# Mutating a minibinder against a clostridial HepT-like protein

The target is a HepT-like domain-containing protein from Clostridia.

Target sequence: MSPDLMVMEARIRKELSQLQKLEKELAGILKAGETKMESVRLRAYASILHDFYSGIEKIFITIAREIDQSIPTGEGWHRQLLEQMTLDLPTKRPAVIDAKFAAQLQEYLSFRHRFRNLYGYELQWLKMEDLVKNMGPVLKDFKIYIEKFLGVLSDIMK

Starting binder sequence: MSYIDRFRREYRDGFEPDLDDGDTSEDLFKDLLEDTFFKYLSEFLSELLDNGDDLDDDDIEELIEEFYEDFDELADELLEEYRERR

Predicted starting complex, target first:
């Protein structure tokens, strides 16, 4: 395995570890349940959803930088990066995720965009509920995609 | 230590964008600032959930508003520094 690939894998595994800590934080807030600070709790959920996509995106940026040697730029670059991860790049790498899973991640990206750009955005549990409840399952699937991808790269670079 | 002080320390210790390409690199810099802001917001909110029982709702909203205002001001300062270094 090349030294460059080893460093990339280490960075990716560091980000996966951070995502797992974030899942633990979410589980803790859900388990605590009732609190008299409902607006704080809703904001905590929103911040966790935000950080969840940001952590996934750091992994995508790492792949795009180290393997693709091309990171999208300009308006809409976040969505273009997500789309790039669904592409099979001959001579460089297979697709990192499929289009169906990218559509699931797009929901988290869309939420992050609204949360970042609307100061005083009115948070509603009903609009976040599915994202919060599905975050664990989505992370589990994401780890499977990443482990498969790293395995294919390791086999190619032997 | 305030969240602003921690953010400034992490910026000095870990993030130093090298920009050959203005708009592209500035977009990444802004994204890193926002990402770091929301990371600290998440930590701040978690601490309020764990330790904020003595605070009423008005106190909590004031703290959250101050957190947003402090980070908006810091982000403006860091962005100006970033642009001047080009």
């Amino acid at each position: 395995m090349s030294p460059d690939l080893m460093v990339m894998e280490a960075r990716i595994r560091k980000e996966l570890s951070q995502l797992q800590k974030l899942e633990k934080e979410l589980a803790g807030i859900l388990k605590a349940g009732e609190t008299k600070m409902e607006s704080v709790r809703l904001r905590a959920y929103a911040s966790i959803l935000h950080d969840f996509y940001s952590g996934i995106e750091k992994i995508f940026i790492t792949i795009a930088r180290e393997i693709d040697q091309s990171i999208p730029t300009g308006e809409g670059w976040h969505r273009q990066l997500l789309e790039q991860m669904t592409l099979d790049l001959p001579t460089k790498r297979p697709a990192v995720i499929d289009a169906k899973f990218a559509a699931q991640l797009q929901e988290y990206l869309s939420f992050r965009h609204r949360f970042r750009n609307l100061y005083g955005y009115e948070l509603q549990w009903l609009k976040m509920e599915d994202l919060v409840k599905n975050m664990g399952p989505v992370l589990k699937d994401f780890k499977i995609y990443i482990e498969k991808f790293l395995g294919v790269l390791s086999d190619i670079m032997k | 230590m305030s969240y602003i002080d921690r953010f400034r320390r992490e910026y000095r210790d870990g993030f130093e964008p090298d920009l050959d390409d203005g708009d592209t690199s500035e977009d990444l810099f802004k994204d890193l600032l926002e990402d770091t802001f929301f990371k600290y917001l998440s930590e701040f909110l978690s601490e309020l959930l764990d330790n904020g029982d003595d605070l009423d709702d008005d106190d909590i909203e004031e703290l959250i508003e101050e957190f947003y205002e402090d980070f908006d001001e810091l982000a403006d300062e860091l962005l100006e520094e970033y642009r001047e270094r080009r």

All structures and changes in binding described here come from prediction, not experiment.

## Design 1: Leu28→His

Leu28→His ranks better than the starting binder and becomes the reference. In the binder's second helix, histidine packs against target Trp77 just as leucine does, and its flat ring may suit the indole better. Farther along the helix, binder Ser42 gains a hydrogen bond to target Asp51, so the benefit need not be local.

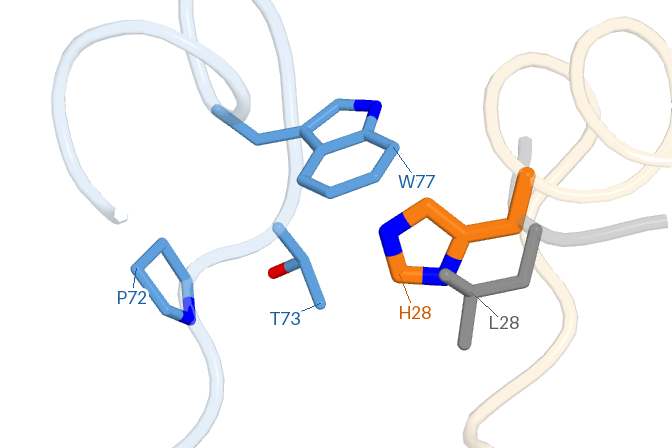
Leu28→His near target Pro72, Thr73 and Trp77, with the old side chain in gray, the new one in orange and target residues in blue. Dashes in these pictures mark polar contacts in a single prediction; the description keeps to bonds found in a majority of the models.

## Design 2: Leu41→Lys/Leu45→Ser

Leu41→Lys/Leu45→Ser ranks far worse, and the reference stays. Both positions are in the second helix, where Leu41 only grazes target Ser47 while Leu45 rests on target Val40, Arg43 and Ala44. The variant cannot be placed reliably on the target. Losing the nonpolar bulk of Leu45 is a likely cause, though this pair alone cannot establish that.

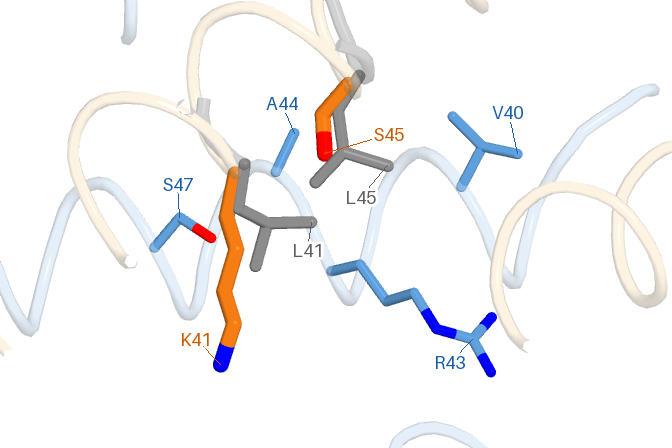
Leu41→Lys/Leu45→Ser beside target Val40, Arg43, Ala44 and Ser47.

## Design 3: Asp27→Phe/Asp35→Gln

With Asp27→Phe/Asp35→Gln, the binder ranks lower, so neither mutation is kept. Of these second-helix residues, Asp27 lightly touches target Gly74 and Trp77, whereas Asp35 hydrogen-bonds to target Ser54 and forms a salt bridge with target Arg116. Glutamine cannot supply that charge, which may matter, but no dependable binding mode emerges to show what either new side chain does.

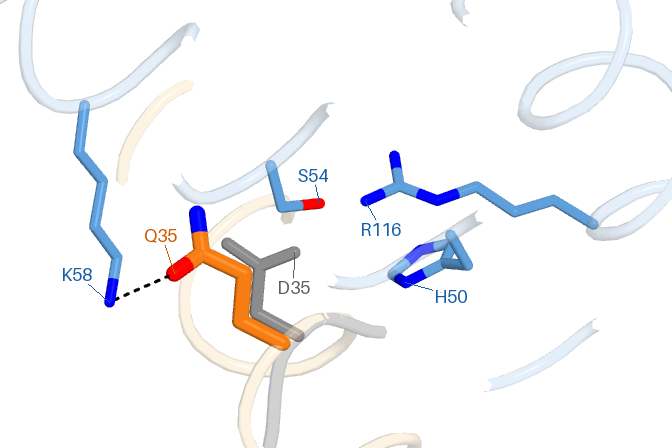
Asp35→Gln among target His50, Ser54, Lys58 and Arg116.

## Design 4: Gly14→Ile/Glu34→Val

Gly14→Ile/Glu34→Val is predicted to be advantageous and gives the new reference. Position 14, in the first helix, has no consistent target contact before or after. In the second helix, Val34 still packs on target Arg116 but gives up glutamate's salt bridge, so that ion pair appears dispensable. The contacts do not explain the gain. Replacing a flexible glycine might steady the binder, but neither mutation is tested alone.

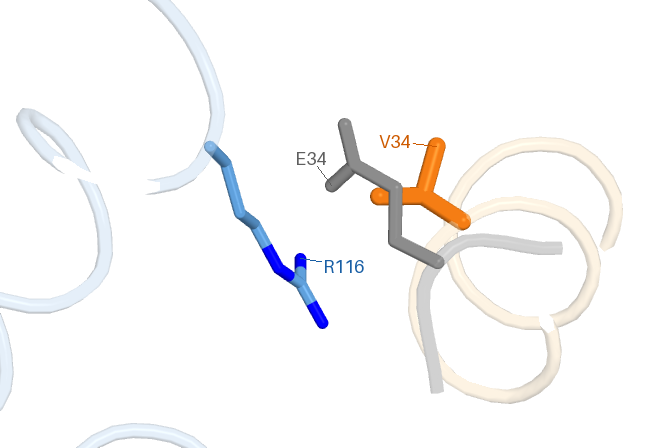
Glu34→Val next to target Arg116.

## Design 5: His28→Lys/Leu48→Asn

His28→Lys/Leu48→Asn is predicted to be very damaging and is discarded. In the reference, His28 now packs on target Ile71 and Trp77 and hydrogen-bonds to the backbone of target Pro72. Leu48, toward the other end of the same helix, covers target Val40. The variant has no convincing bound arrangement, plausibly because lysine lacks the ring, asparagine is too polar for a valine partner, or both.

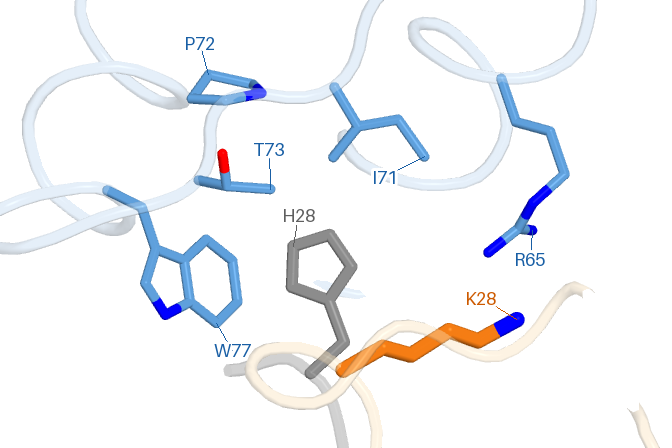
His28→Lys laid onto the earlier design's pose, near target Ile71, Pro72, Thr73 and Trp77.

## Design 6: Leu48→Tyr/Tyr68→Phe

Leu48→Tyr/Tyr68→Phe ranks much lower, leaving the reference unchanged. The mutations put a bulky ring where Leu48 meets target Val40 and remove the hydroxyl from third-helix Tyr68, which packs on target Tyr119. How the variant would sit is uncertain. Crowding at position 48 is a reasonable guess, although a role for the hydroxyl cannot be excluded.

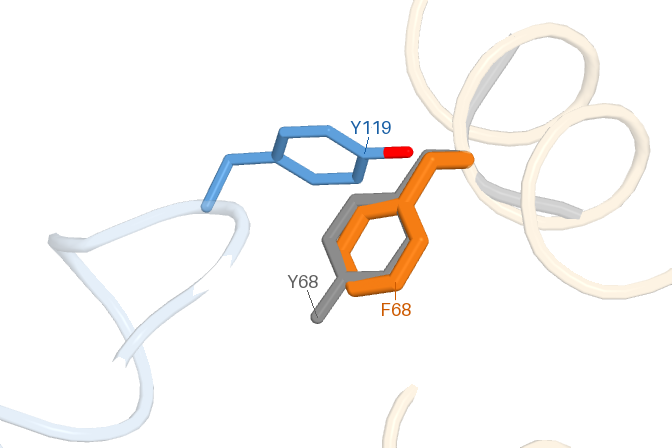
Tyr68→Phe laid onto the earlier design's pose, beside target Tyr119.

## Design 7: Leu49→Asn/Glu61→Val

Leu49→Asn/Glu61→Val is predicted to diminish binding sharply and is not carried forward. Second-helix Leu49 nestles against target Ile29, Val40 and Arg41, and third-helix Glu61 forms a salt bridge with target Arg43. The pair makes a nonpolar contact residue polar and a charged one nonpolar. Either mismatch could explain why no reliable complex is predicted.

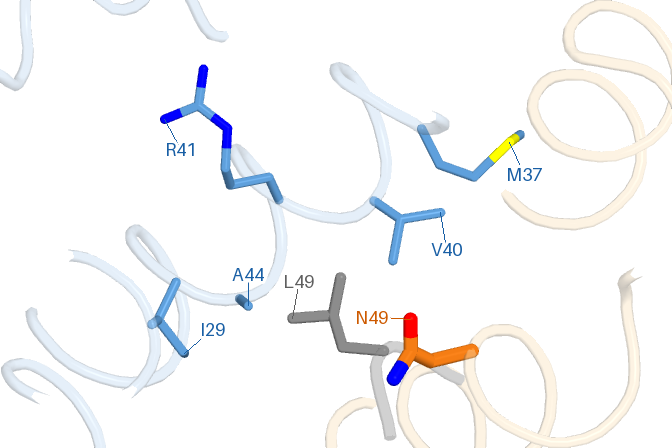
Leu49→Asn near target Ile29, Met37, Val40, Arg41 and Ala44.

## Design 8: Lys39→Met/Ser42→Arg

Lys39→Met/Ser42→Arg ranks higher and takes over as the reference. Both sit in the second helix. Where Ser42 offers a hydrogen bond to target Asp51, arginine forms salt bridges with target Glu25 and Asp51 and packs along them and target Leu22, Ser47 and Ile48. Its long stem and charged tip suit this partly greasy, partly acidic patch.

Met39 only brushes target Asp51, but it removes a positive charge close to target Lys58. Binder Asp35 now pairs with that lysine, although it also lies near the like-charged target Asp51. Both mutations could be contributing.

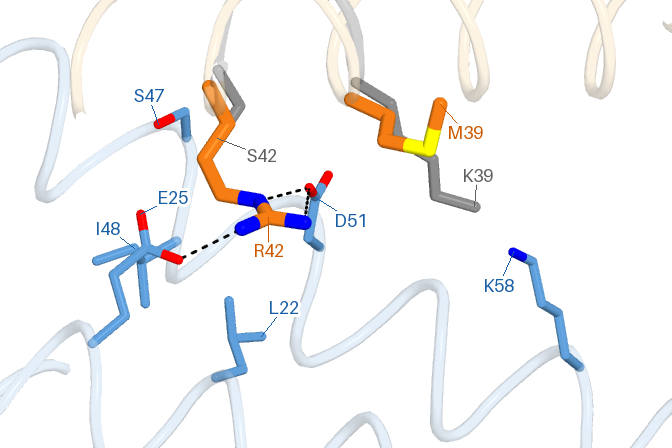
Lys39→Met/Ser42→Arg among target Leu22, Glu25, Ser47, Ile48, Asp51 and Lys58.

## Design 9: Asp35→Asn/Tyr68→Asp

Asp35→Asn/Tyr68→Asp ranks far below the reference and is dropped. Asn35 hydrogen-bonds to target Ser54 and Arg116, but cannot retain aspartate's salt bridges to target Lys58 and Arg116. Asp68 loses tyrosine's contact with target Tyr119. Other contacts go too, including the bridge from binder Glu61 to target Arg43. The lost charge at 35 and the lost ring at 68 are both plausible causes.

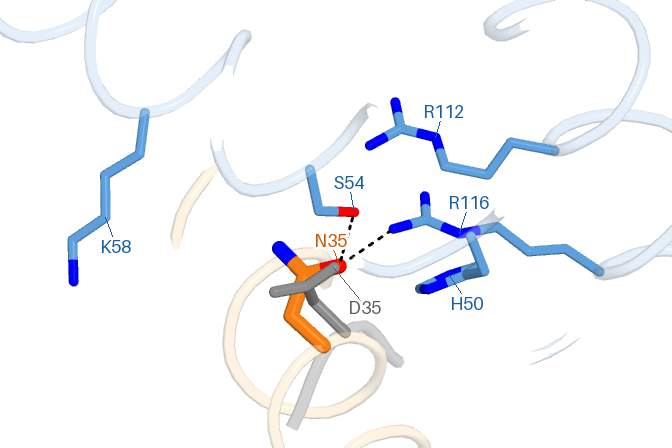
Asp35→Asn with target His50, Ser54, Lys58, Arg112 and Arg116.

## Design 10: Arg42→Ile/Asp72→Val

For Arg42→Ile/Asp72→Val the ranking is far worse, so the reference holds. Ile42 keeps much of arginine's packing but no longer reaches target Leu22 and cannot form salt bridges with target Glu25 and Asp51. Third-helix position 72 makes no lasting target contact with either residue, which points toward position 42 without proving it. Despite some new contacts nearby, binder Asp27 and His28 lose their hydrogen bonds to the backbone of target Gly74 and Pro72, respectively.

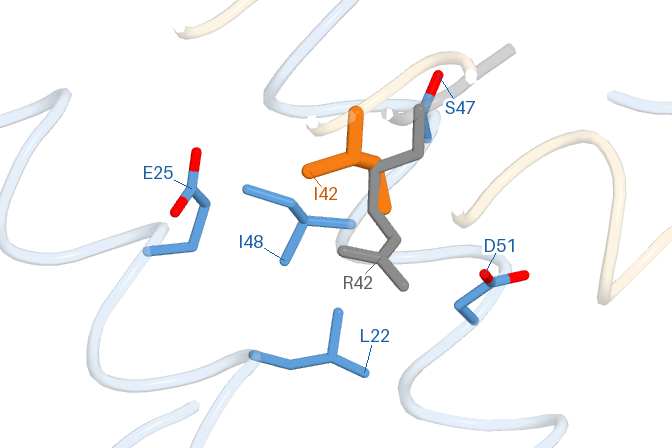
Arg42→Ile beside target Leu22, Glu25, Ser47, Ile48 and Asp51.

## Design 11: Leu45→Ser

Leu45→Ser alone is predicted to be highly damaging and is rejected. Serine is small and polar, a poor substitute for leucine against target Val40, Ala44 and the stem of Arg43, and the variant finds no trustworthy placement. This isolates position 45 as important and suggests that the same mutation could account for design 2.

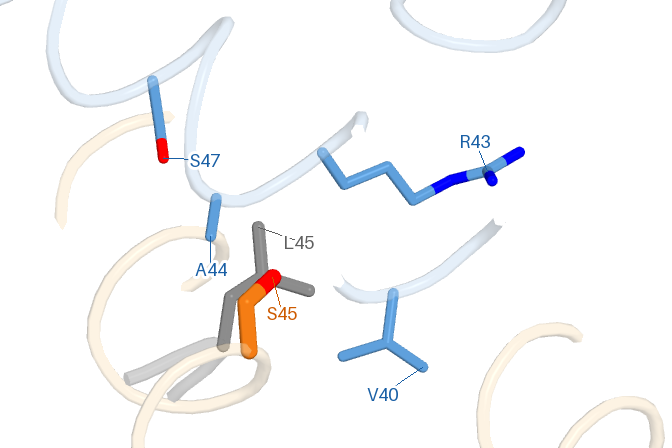
Leu45→Ser facing target Val40, Arg43, Ala44 and Ser47.

## Design 12: Asp27→Glu/Asp53→Gly

Asp27→Glu/Asp53→Gly is predicted to be tolerated, ranking about level with the reference, which is retained. Glu27 packs on target Gly74 but lacks aspartate's hydrogen bond to that backbone and its contact with target Trp77. Loop position 53 only skims target Lys36 and Met37, as aspartate or glycine. Neither aspartate seems essential.

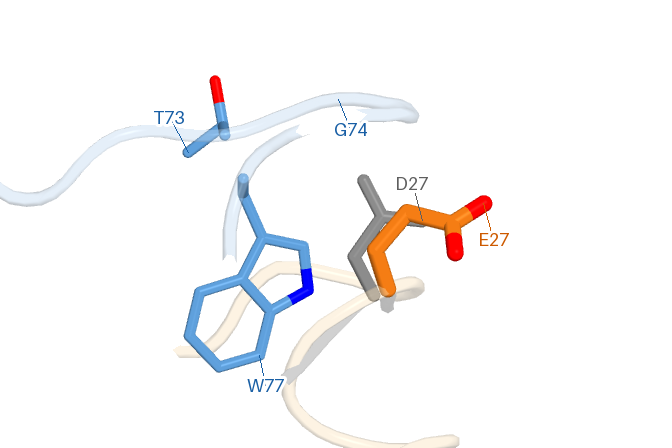
Asp27→Glu near target Thr73, Gly74 and Trp77.

## Design 13: Asp31→Phe/Leu45→Asp

Asp31→Phe/Leu45→Asp ranks much worse and is set aside, with no credible bound model. Second-helix Asp31 packs on target Trp77 and His78 and forms a salt bridge with target Arg116, which phenylalanine cannot do. Asp45 brings a charge to a spot where leucine supplies nonpolar packing. Since Leu45→Ser is already damaging by itself, this pair says little about Phe31.

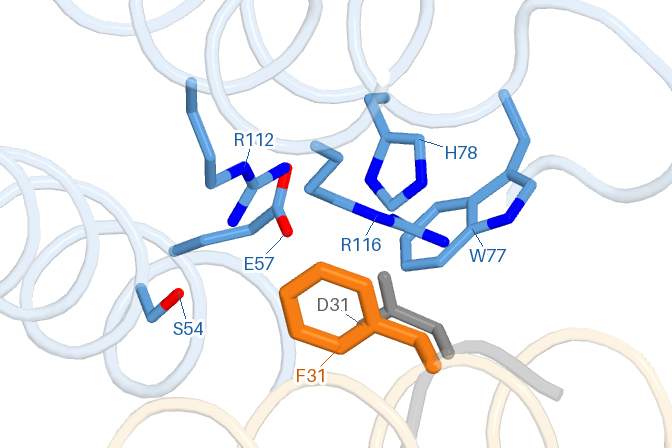
Asp31→Phe among target Ser54, Glu57, Trp77, His78, Arg112 and Arg116.

## Design 14: Phe38→Asn/Asp53→Glu

Phe38→Asn/Asp53→Glu is predicted to diminish binding greatly, and the reference remains. Midway along the second helix, Phe38 packs on target His50, Phe115 and Arg116. Asparagine hydrogen-bonds to target Ser47, His50 and Asp51 but leaves Phe115 and Arg116, and binder Asp27 and His28 again lose their hydrogen bonds to the target backbone. Glu53 is as marginal a contact as aspartate, so the missing ring is the likelier cause. New hydrogen bonds, which must compete with water, apparently do not make up for aromatic packing here.

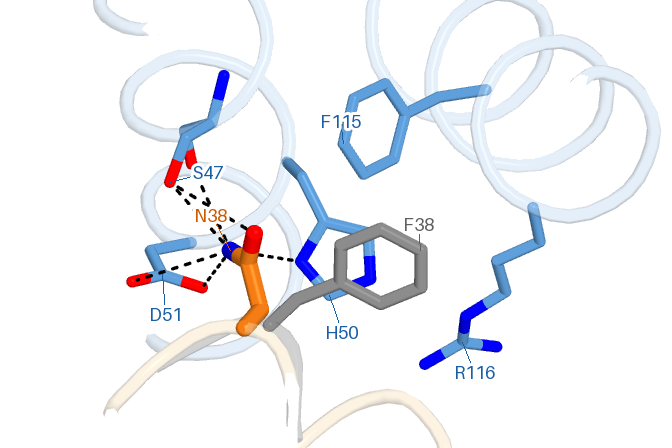
Phe38→Asn beside target Ser47, His50, Asp51, Phe115 and Arg116.

## Design 15: Asp35→Phe

On its own, Asp35→Phe ranks far lower and is not kept. The ring packs on target Asp51 and Ser54, but the hydrogen bond to Ser54 and the salt bridges to target Lys58 and Arg116 disappear. Binder Asp27 and His28 also lose their backbone partners. Together with the glutamine and asparagine designs, this suggests that position 35 needs its negative charge, even with target Asp51 nearby.

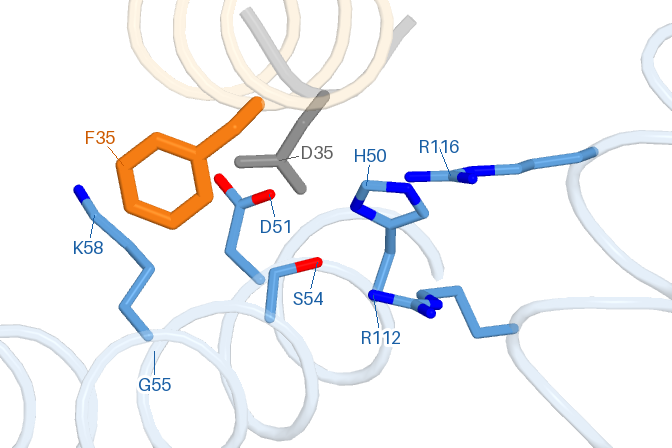
Asp35→Phe among target Asp51, Ser54, Lys58 and Arg116.

## Design 16: Asp31→Glu

Asp31→Glu leaves the ranking essentially unchanged, so Asp31 stays. Glutamate preserves the packing on target Trp77 and His78 and the salt bridge to target Arg116, and remains close to the like-charged target Glu57. It also reaches target Arg112, but the added salt bridge brings no predicted benefit, perhaps because the longer side chain costs more to hold still.

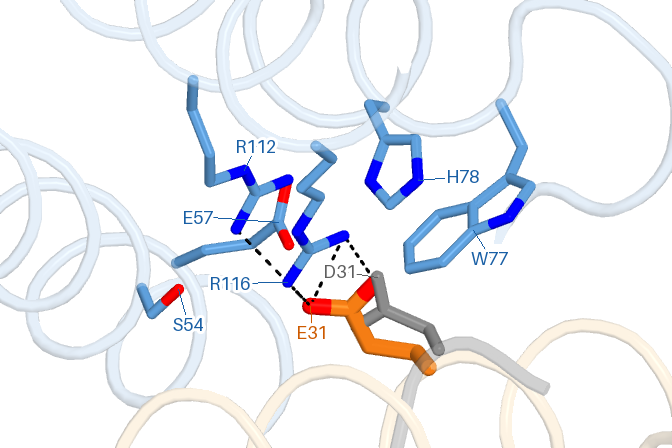
Asp31→Glu with target Glu57, Trp77, His78, Arg112 and Arg116.

## Design 17: Asp31→Val

Asp31→Val is predicted to be strongly damaging and is discarded. Valine still touches target Trp77 but loses target His78 and the salt bridge to target Arg116. The links from binder His28 to target Pro72 and from binder Asp35 to target Lys58 also go. With glutamate tolerated, the acidic group seems to be worth more than relief from repulsion by target Glu57.

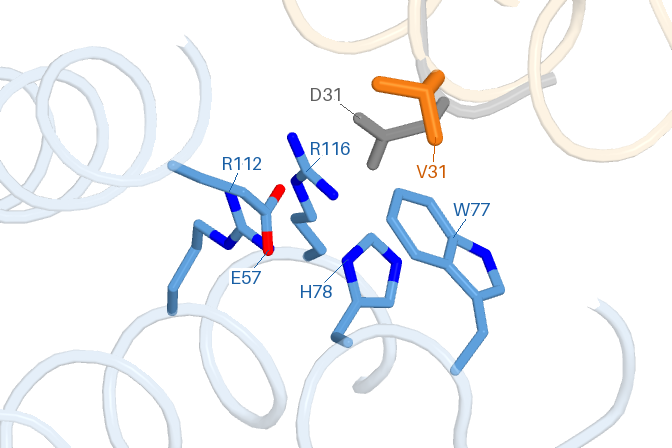
Asp31→Val near target Glu57, Trp77, His78, Arg112 and Arg116.

## Design 18: Ser46→Leu/Ile64→Tyr

Ser46→Leu/Ile64→Tyr is predicted to boost binding, and both mutations are kept. In the second helix, Ser46 hardly reaches target Glu25, whereas leucine packs on target Glu25 and Ile29, extending the nonpolar surface beside binder Leu49. In the third helix, Tyr64 packs on target Arg43 as isoleucine does, and its ring may suit the arginine's flat charged group. Leu46 makes the more visible change, but the credit cannot be divided.

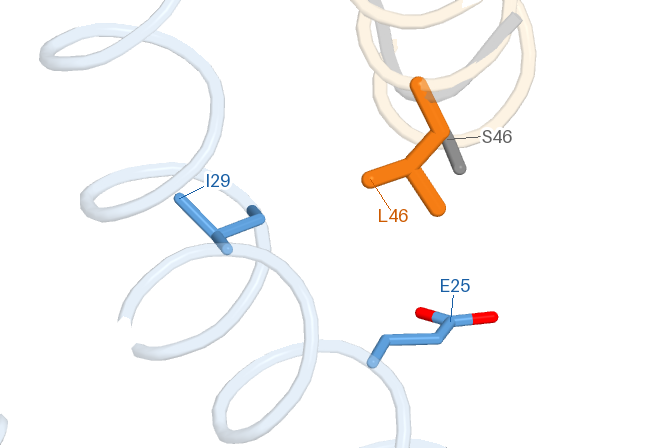
Ser46→Leu against target Glu25 and Ile29.

## The resulting binder

Design 18 is the best overall, ranking far above the starting binder with a confidently predicted interface. It carries Gly14→Ile/Leu28→His/Glu34→Val/Lys39→Met/Ser42→Arg/Ser46→Leu/Ile64→Tyr.

Final sequence: MSYIDRFRREYRDIFEPDLDDGDTSEDHFKDLLVDTFFMYLREFLLELLDNGDDLDDDDIEELYEEFYEDFDELADELLEEYRERR

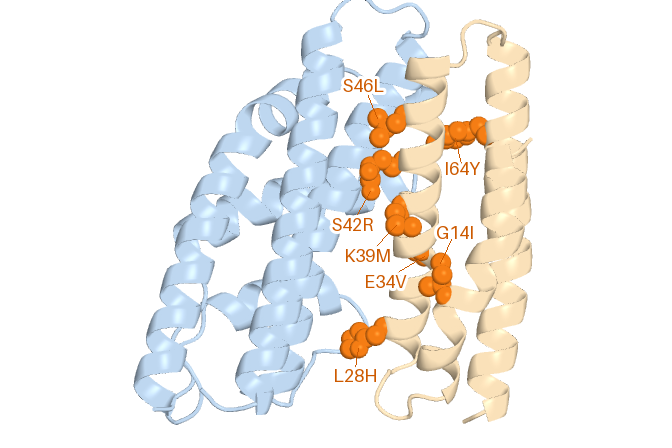
The final complex, with the target in pale blue, the binder in pale orange and side chains that differ from the start as orange spheres.

## What this target wants from a binder

The predictions favor an interface carried mainly by the binder's second helix. Toward one end, they prefer histidine at 28 against target Trp77, either acidic residue at 31 facing target Arg116, and aspartate at 35 reaching target Ser54 and Arg116. In the middle, they favor an aromatic ring at 38 against target His50 and Phe115, and arginine at 42 bridging target Glu25 and Asp51.

At the other end, the favored design has leucines at 45, 46, 48 and 49 covering the surface around target Ile29, Val40 and Ala44. The third helix adds Ile60 on target Met37 and Val40, with Glu61 and Tyr64 against target Arg43. Binder positions 27, 34 and 53 appear more forgiving.

Single mutations give the firmest evidence, supporting His28 and warning against serine at 45 or a nonpolar replacement for the acid at 31 or 35. Paired mutations also argue, less certainly, against losing the ring at 38 or the charge at 42, putting polar residues at 48 or 49, or enlarging 48. Extra hydrogen bonds and salt bridges do not by themselves improve predicted binding, so the predictions favor preserving the core packing and charge pairs while filling out the edges.